# A nanobody against a DUF2190 family protein, mutation by mutation

An aspartate on a β-strand, with another aspartate two places before it and a loop leucine two places after, gives this site its mix of acidic and nonpolar surface. The target is a DUF2190 family protein from Lachnospiraceae, and the binder is a 121-residue nanobody.

Target sequence: MKRELYNNVKLIPGGTAVAIDRSGFLSAIVAASVTTAADGQKVAFSVTHCDTQDGEFVAVDDDHIGIDGPLREAAVKTGDMLNVDIDLLGCKQYIKITPTTEATVVYAVVLGDPAQAPV

Starting design: EVQLVESGGGLVQPGGSLTLSCAASGFTLSSYLMAWYRQAPGKKRELVAGIRRSGSTSYMDSVKGRFTISRDNAKNSVYLQMNSLRAEDTAVYYCARQNGYVFRHGMFDHWGQGTLVTVSS

Predicted complex (target, then binder):
């Protein structure tokens, strides 16, 4: 329902290098728009995590990241819209989400699924 | 009909251990994401542990190193081994199922009835 959406999500701007405090959320979506892609170019995102905002970030397991099933990357064309699902269960408090992409994207990060289920 | 039936709850002293079981029927267990949730009196339900189709597992911070989720595809069952139990682990524990490849934690489509775990001196 739309009224539960406002209370159950947090929007984070894309394109920043700052660590995201994911506290209280079990899921994230990277919502991306492909602005420029040549033939055969792919979009992927890396997700790293750390216990502190300014510590050494390391990769999360690939099983946390999905595009169309278990894939970490997608072949794209200009104008494509895609969602990348990120499972935050077991991740450390701070995450960084970085495009590792051949194509050019504009994206945002949506934190969701609060750790306590709504009633 | 899809069913999830939890068992193994009970009364245990702090520092004790319990194994919870979730018997699944009406579907092939290995084709789904499975999780344990818990709900303490007066609290919201919270995710405890998850096991992915690949077999990889994840845990909430407060149970890491103490709890282990596992799956037995031949018995179509999911387990939660709970060690070093604390009073704060007192809750009704629920088994839940989700379709897909990565957890979307608001998208669990079937839940068991729950099994009560009480940790008290």
């Amino acid at each position: 329902m739309k009224r539960e959406l406002y209370n159950n999500v947090k929007l984070i701007p894309g394109g920043t290098a700052v660590a995201i405090d994911r506290s209280g959320f079990l899921s994230a979506i990277v919502a991306a728009s492909v602005t420029t892609a040549a033939d055969g170019q792919k979009v992927a995102f890396s997700v790293t995590h750390c216990d502190t905002q300014d510590g050494e970030f390391v990769a999360v397991d690939d099983d946390h990241i999905g595009i169309d099933g278990p894939l970490r990357e997608a072949a794209v064309k200009t104008g494509d819209m895609l969602n990348v699902d990120i499972d935050l269960l077991g991740c450390k408090q701070y995450i960084k989400i970085t495009p590792t992409t051949e194509a050019t994207v504009v994206y945002a990060v949506v934190l969701g699924d609060p750790a306590q289920a709504p009633v | 009909e899809v069913q999830l039936v939890e068992s193994g709850g009970g009364l245990v002293q702090p520092g004790g251990s319990l194994t919870l079981s979730c018997a699944a029927s009406g579907f092939t267990l290995s084709s789904y994401l499975m999780a344990w949730y818990r709900q303490a009196p007066g609290k919201k339900r919270e995710l405890v542990a998850g096991i992915r189709r690949s077999g990889s597992t994840s845990y909430m911070d407060s149970v890491k190193g103490r709890f282990t989720i596992s799956r037995d595809n031949a018995k179509n069952s999911v387990y939660l081994q709970m060690n070093s139990l604390r009073a704060e682990d007192t809750a009704v524990y629920y088994c839940a199922r989700q379709n897909g490849y990565v957890f979307r934690h608001g998208m669990f489509d079937h839940w068991g009835q729950g099994t009560l775990v009480t940790v008290s001196s």

That aspartate is the target's D87, flanked by D85 and L89. Numbering is sequential along each chain and follows no antibody scheme. Every structure and outcome here is computed, and nothing is measured.

Each step mutates the running best, initially the starting design, whose placement on the target is uncertain.

## 1. S58K

The S58K variant should bind the target less tightly than the running best. A long, cationic side chain replaces a small polar one in CDR2. Neither design is placed reliably, so contacts cannot explain the loss.

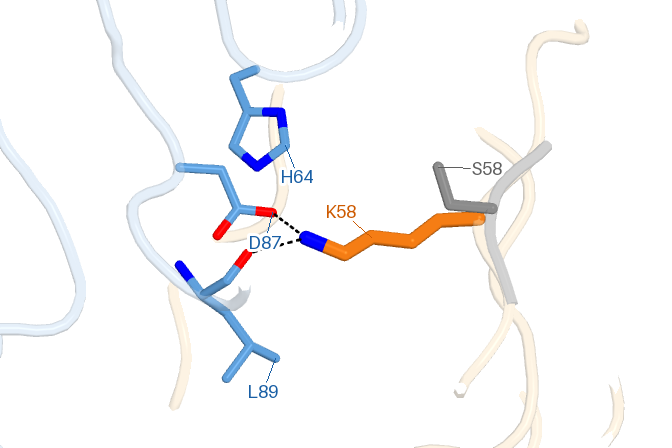
S58K near target H64, D87 and L89, with the old binder laid onto the new pose; the old side chain is gray, the new one orange and target residues blue. Here and below, any dashes link polar atoms that lie close in one sampled model; the description keeps to bonds found in a majority of the models.

## 2. R52T

With R52T, the binder is predicted to bind less avidly. Threonine removes reach and positive charge from this CDR2 position. Both could matter at an acidic site, though neither design has a dependable pose to confirm it.

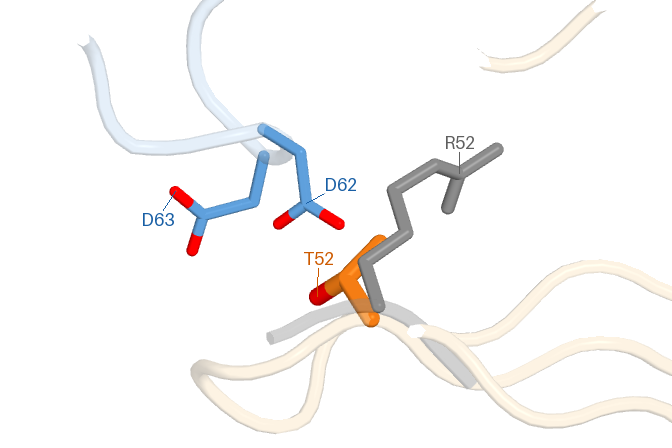
R52T near target D62 and D63, with the old binder laid onto the new pose.

## 3. F103G+R104L

The binder carrying F103G+R104L underperforms the running best in predicted binding. CDR3 gives up an aromatic ring and a positive charge together. The pose remains unresolved, and the cost cannot be assigned to either mutation.

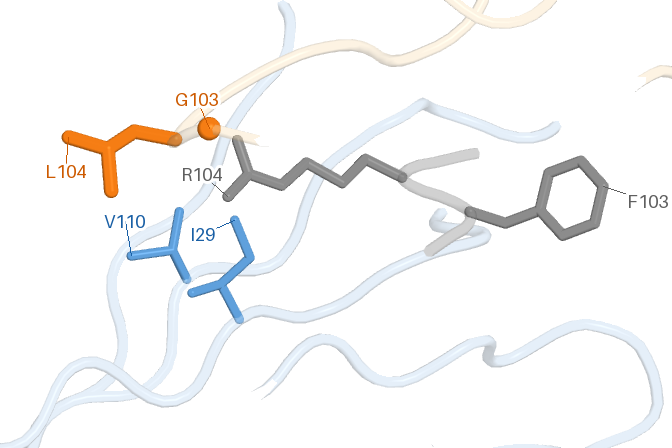
F103G+R104L near target I29 and V110, with the old binder laid onto the new pose.

## 4. S58T

For the binder carrying S58T, computed association is disfavored relative to the running best. Threonine keeps the hydroxyl and adds a branching methyl group. Bulk may be the problem, although no trustworthy pose shows a clash.

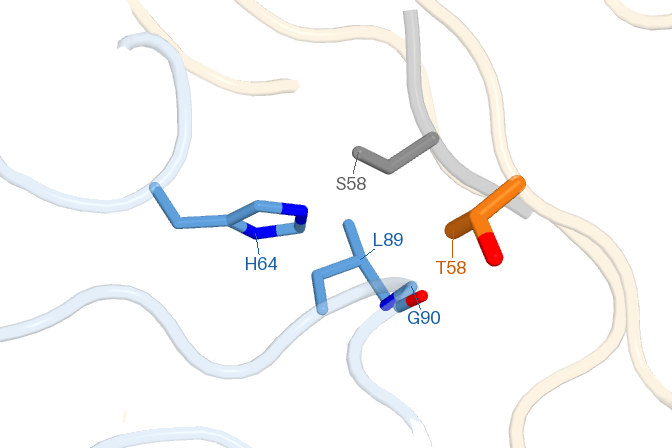
S58T with target H64, L89 and G90.

## 5. S58N

S58N against the running best: the predicted advantage goes to the running best. Placement is again uncertain. Asparagine, like lysine and threonine, is larger than serine, which suggests that size matters here.

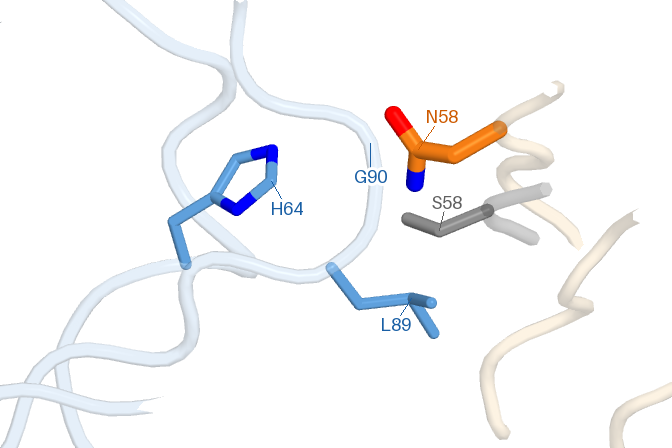
S58N with target H64, L89 and G90.

## 6. S58G

The S58G variant is computed to bind more strongly than the running best. The binder now takes a defined pose, with its G58 just grazing target L89 and G90. Glycine offers almost no contact of its own, so it may help by giving CDR2 room or flexibility beside that loop. S58G is carried forward.

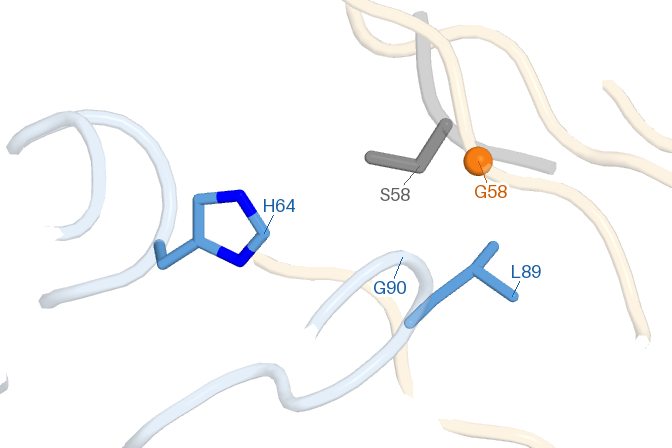
S58G with target H64, L89 and G90.

## 7. G58S+H105R

The G58S+H105R variant should bind less tightly than the running best. The restored serine rests against target L89 and hydrogen-bonds to its backbone. In CDR3, arginine keeps histidine's backbone hydrogen bond to target D113 and lies against D113 and A117, but loses the packing with L26 and A115 and the hydrogen bond to the A117 backbone.

Elsewhere, binder R52 loses its hydrogen bond to the target's L89 backbone, and binder S54 and M60 no longer nestle against target D63 and L26, respectively. Binder S56 gains contact with target D63, and binder R104 with D85. Serine alone already trails glycine in this background, so arginine's share of the loss is unclear.

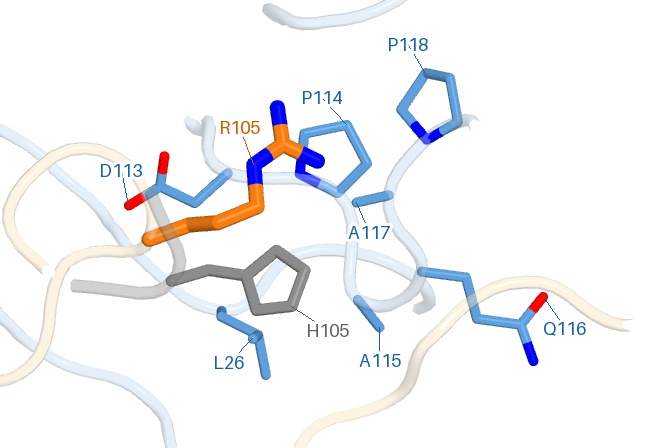
H105R with target L26 and D113 through P118.

## 8. F103K

With F103K, the binder is expected to bind far less avidly. In the running best, F103 of CDR3 lies against target D87 and L89, and its backbone hydrogen-bonds to D87. With lysine, the pose becomes unreliable. A nonpolar ring beside the leucine seems worth more than a charge near the aspartate.

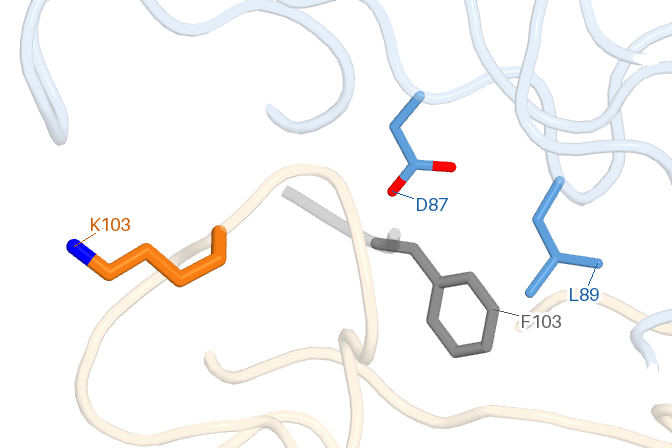
F103K laid onto the earlier design's pose, with target D87 and L89.

## 9. S54Y

The binder carrying S54Y falls far short of the running best in modelled binding. S54 in CDR2 touches target D63 and hydrogen-bonds to it, while the variant has no settled placement. Tyrosine also has a hydroxyl, but its ring probably holds it too far out for the same interaction.

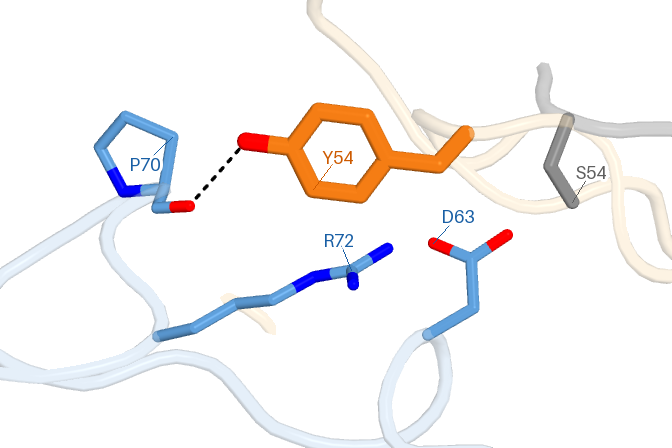
S54Y with target D63, P70 and R72.

## 10. F103H

For the binder carrying F103H, predicted association is strongly disfavored. The pose that sets phenylalanine against target D87 and L89 is no longer secure. Histidine is aromatic but smaller and more polar, suggesting that this position needs hydrophobic surface as well as a flat ring.

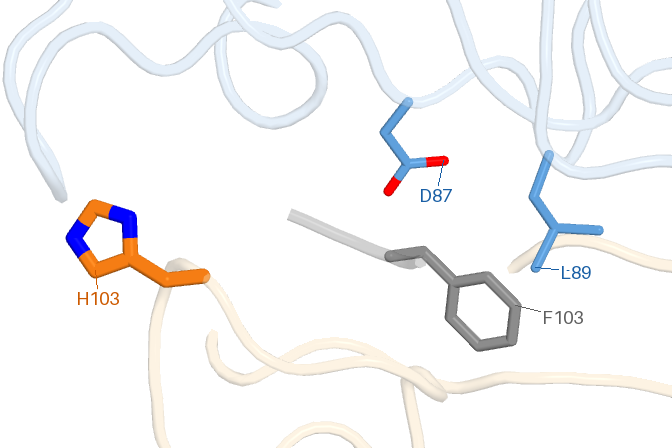
F103H laid onto the earlier design's pose, with target D87 and L89.

## 11. G58V+Y59F

G58V+Y59F against the running best: a large predicted advantage to the running best. Both original CDR2 residues only brush target L89 and G90, and the variant cannot be placed with confidence. A branched valine fits the apparent intolerance of bulk at binder position 58, but the lost tyrosine hydroxyl may also contribute.

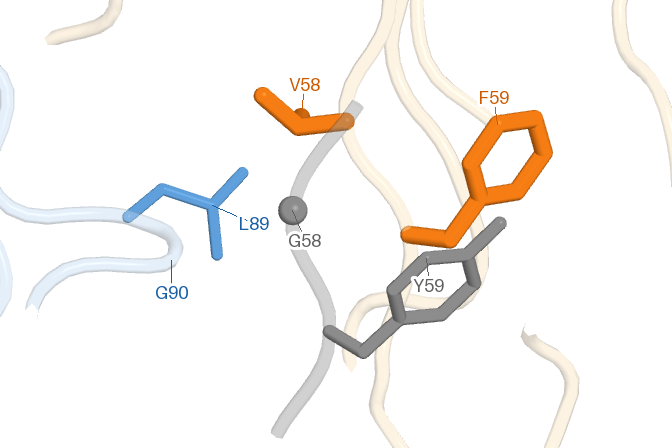
G58V+Y59F with target L89 and G90.

## 12. G106R

The G106R variant is computed to bind far less strongly than the running best. G106 in CDR3 hydrogen-bonds through its backbone to target D113, and arginine leaves the pose undetermined. Despite the nearby acid, the loop may lack room for this side chain or need a bend that glycine allows.

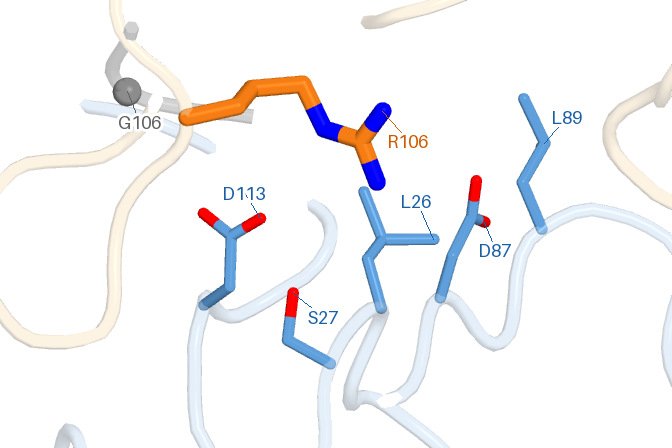
G106R laid onto the earlier design's pose, with target L26, S27, D87, L89 and D113.

## 13. R104H

The R104H variant should bind much less tightly than the running best. R104 in CDR3 forms a salt bridge with target D85, whereas the variant has no dependable pose. Histidine is shorter and mostly uncharged at neutral pH, so it probably cannot sustain that pairing.

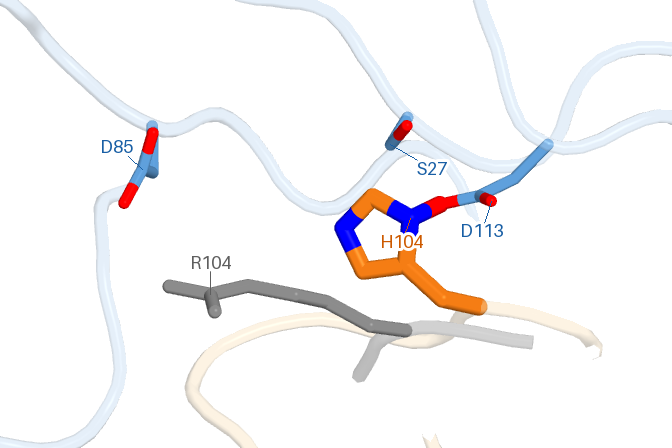
R104H with target S27, D85 and D113.

## 14. F103P

With F103P, the binder is predicted to bind far less avidly. Its placement becomes uncertain. Proline removes both the aromatic ring beside target L89 and the backbone NH that can bond to target D87. Lysine and histidine keep that NH and also fare badly, so the phenyl ring itself appears important.

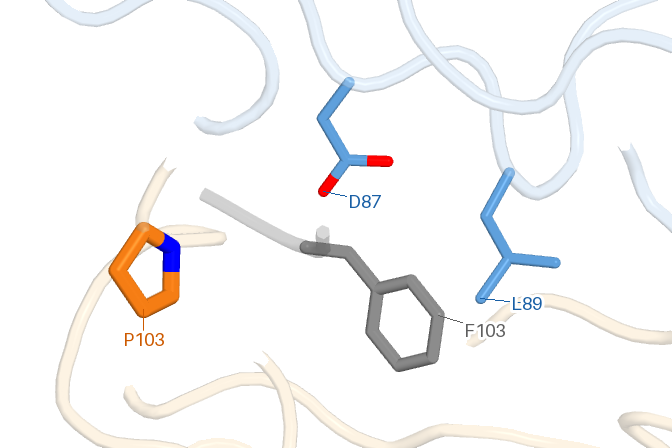
F103P laid onto the earlier design's pose, with target D87 and L89.

## 15. Q98N+M107Y

The binder carrying Q98N+M107Y outperforms the running best in predicted binding. Both mutations lie in CDR3, where neither original residue has a lasting target contact. N98 still has none, but Y107 leans against target D85 and hydrogen-bonds to it, a pairing that suits a phenolic hydroxyl.

In the binder's framework, K44 now meets target Q116, and K64 touches target G90 and hydrogen-bonds to its backbone. Binder S54 and M60 lose their packing with target D63 and L26, respectively. Tyrosine offers a plausible explanation for the gain, but no variant separates the two mutations. Both are carried forward.

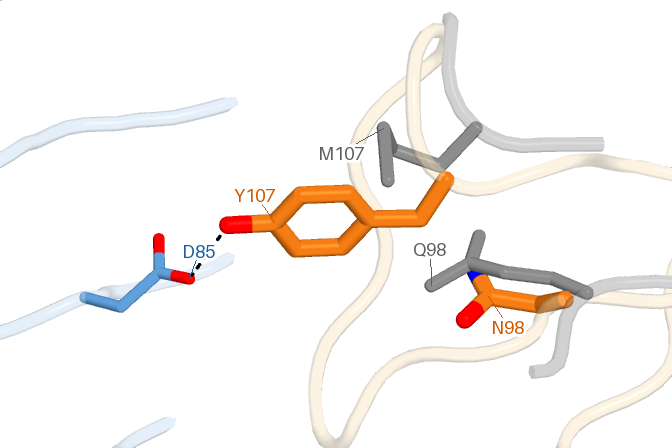
Q98N+M107Y with target D85.

## 16. R52K+Y59W

For the binder carrying R52K+Y59W, computed association is strongly disfavored. Binder R52 lies against target D63 and H64, forms a salt bridge with D87, and hydrogen-bonds to H64 and the L89 backbone. Binder Y59 only skims target L89 and G90.

The variant has no reliable pose. Lysine keeps the charge but probably cannot reproduce the spread of bonds from arginine's guanidinium group. The bulk of tryptophan could also be responsible.

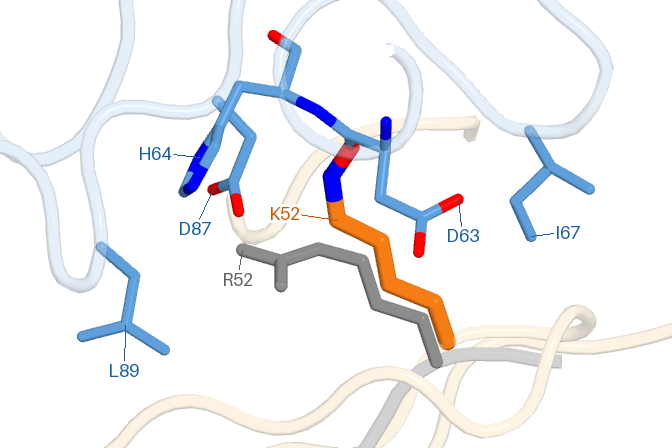
R52K with target D63, H64, I67, D87 and L89.

## 17. G58P

G58P against the running best: the running best has a wide predicted lead. Proline presses against target L89, which glycine only grazes, but framework contacts fall away. Binder K44 leaves target Q116, while binder R45 and K64 lose their hydrogen bonds to the backbones of target A117 and G90, respectively. The rigid ring may shift how the whole nanobody sits.

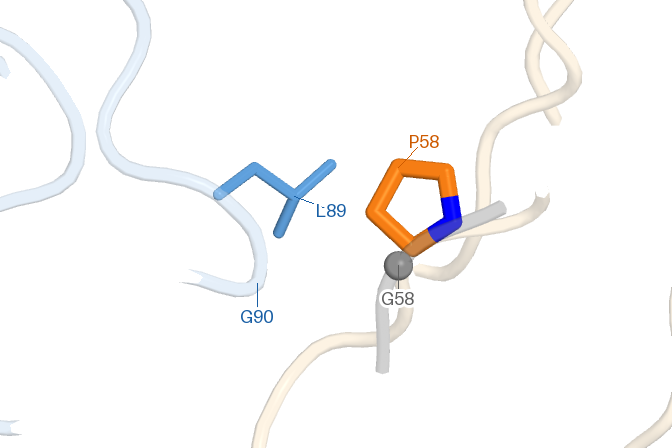
G58P with target L89 and G90.

## 18. G58S

The G58S variant is computed to bind more strongly than the running best. Serine makes fuller contact with target L89 than glycine does, although binder R52 loses its hydrogen bond to that residue's backbone. This reverses the order in step 6. With Q98N+M107Y present, the binder may sit in a way that accommodates a small side chain, though the contacts do not settle why. G58S is carried forward.

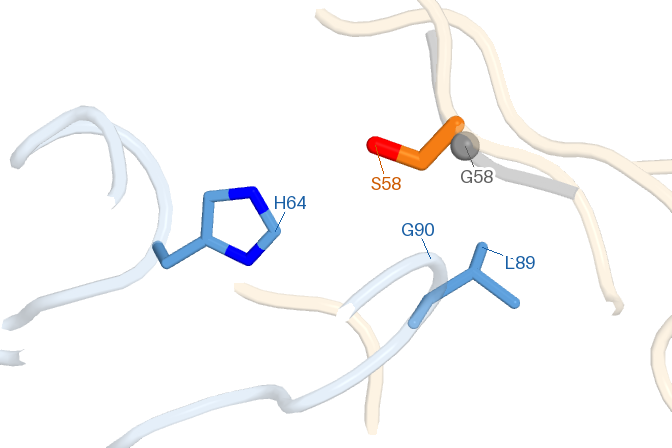
G58S with target H64, L89 and G90.

## The resulting design

The best design overall is the variant from step 18: EVQLVESGGGLVQPGGSLTLSCAASGFTLSSYLMAWYRQAPGKKRELVAGIRRSGSTSYMDSVKGRFTISRDNAKNSVYLQMNSLRAEDTAVYYCARNNGYVFRHGYFDHWGQGTLVTVSS

It differs from the start only by Q98N+M107Y and ranks far above it in predicted binding. Confidence in its modelled interface is moderate.

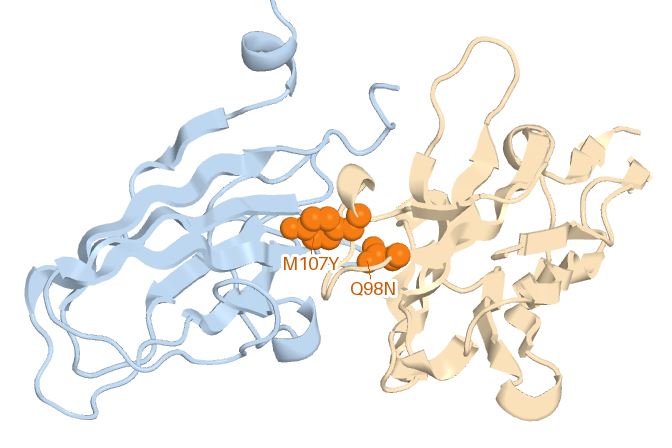
The whole final complex, with the target pale blue, the binder pale orange and side chains that differ from the start as orange spheres.

## What this target wants from a binder

The predictions favor arginines placed to meet the target's aspartates. In the final model, binder R52 forms salt bridges with target D63 and D87 and hydrogen-bonds to H64. Binder R104 pairs with target D85 and also reaches S27, A28 and I29. Binder Y107, favored together with N98, adds a hydrogen bond to the same D85.

They also favor a hydrophobic aromatic ring at binder position 103, against target D87 and L89. Binder H105 lies along the target's D113–A117 loop, and framework residues K44 through L47 and K64 extend the interface, although their individual contributions are untested.

Binder position 58 does best with glycine or serine, depending on the accompanying CDR3. The predictions argue against larger residues or proline there, tyrosine at 54, histidine at 104, and polar residues or proline at 103. Acidic as the site is, they also disfavor added positive charge at binder positions 58, 103 and 106.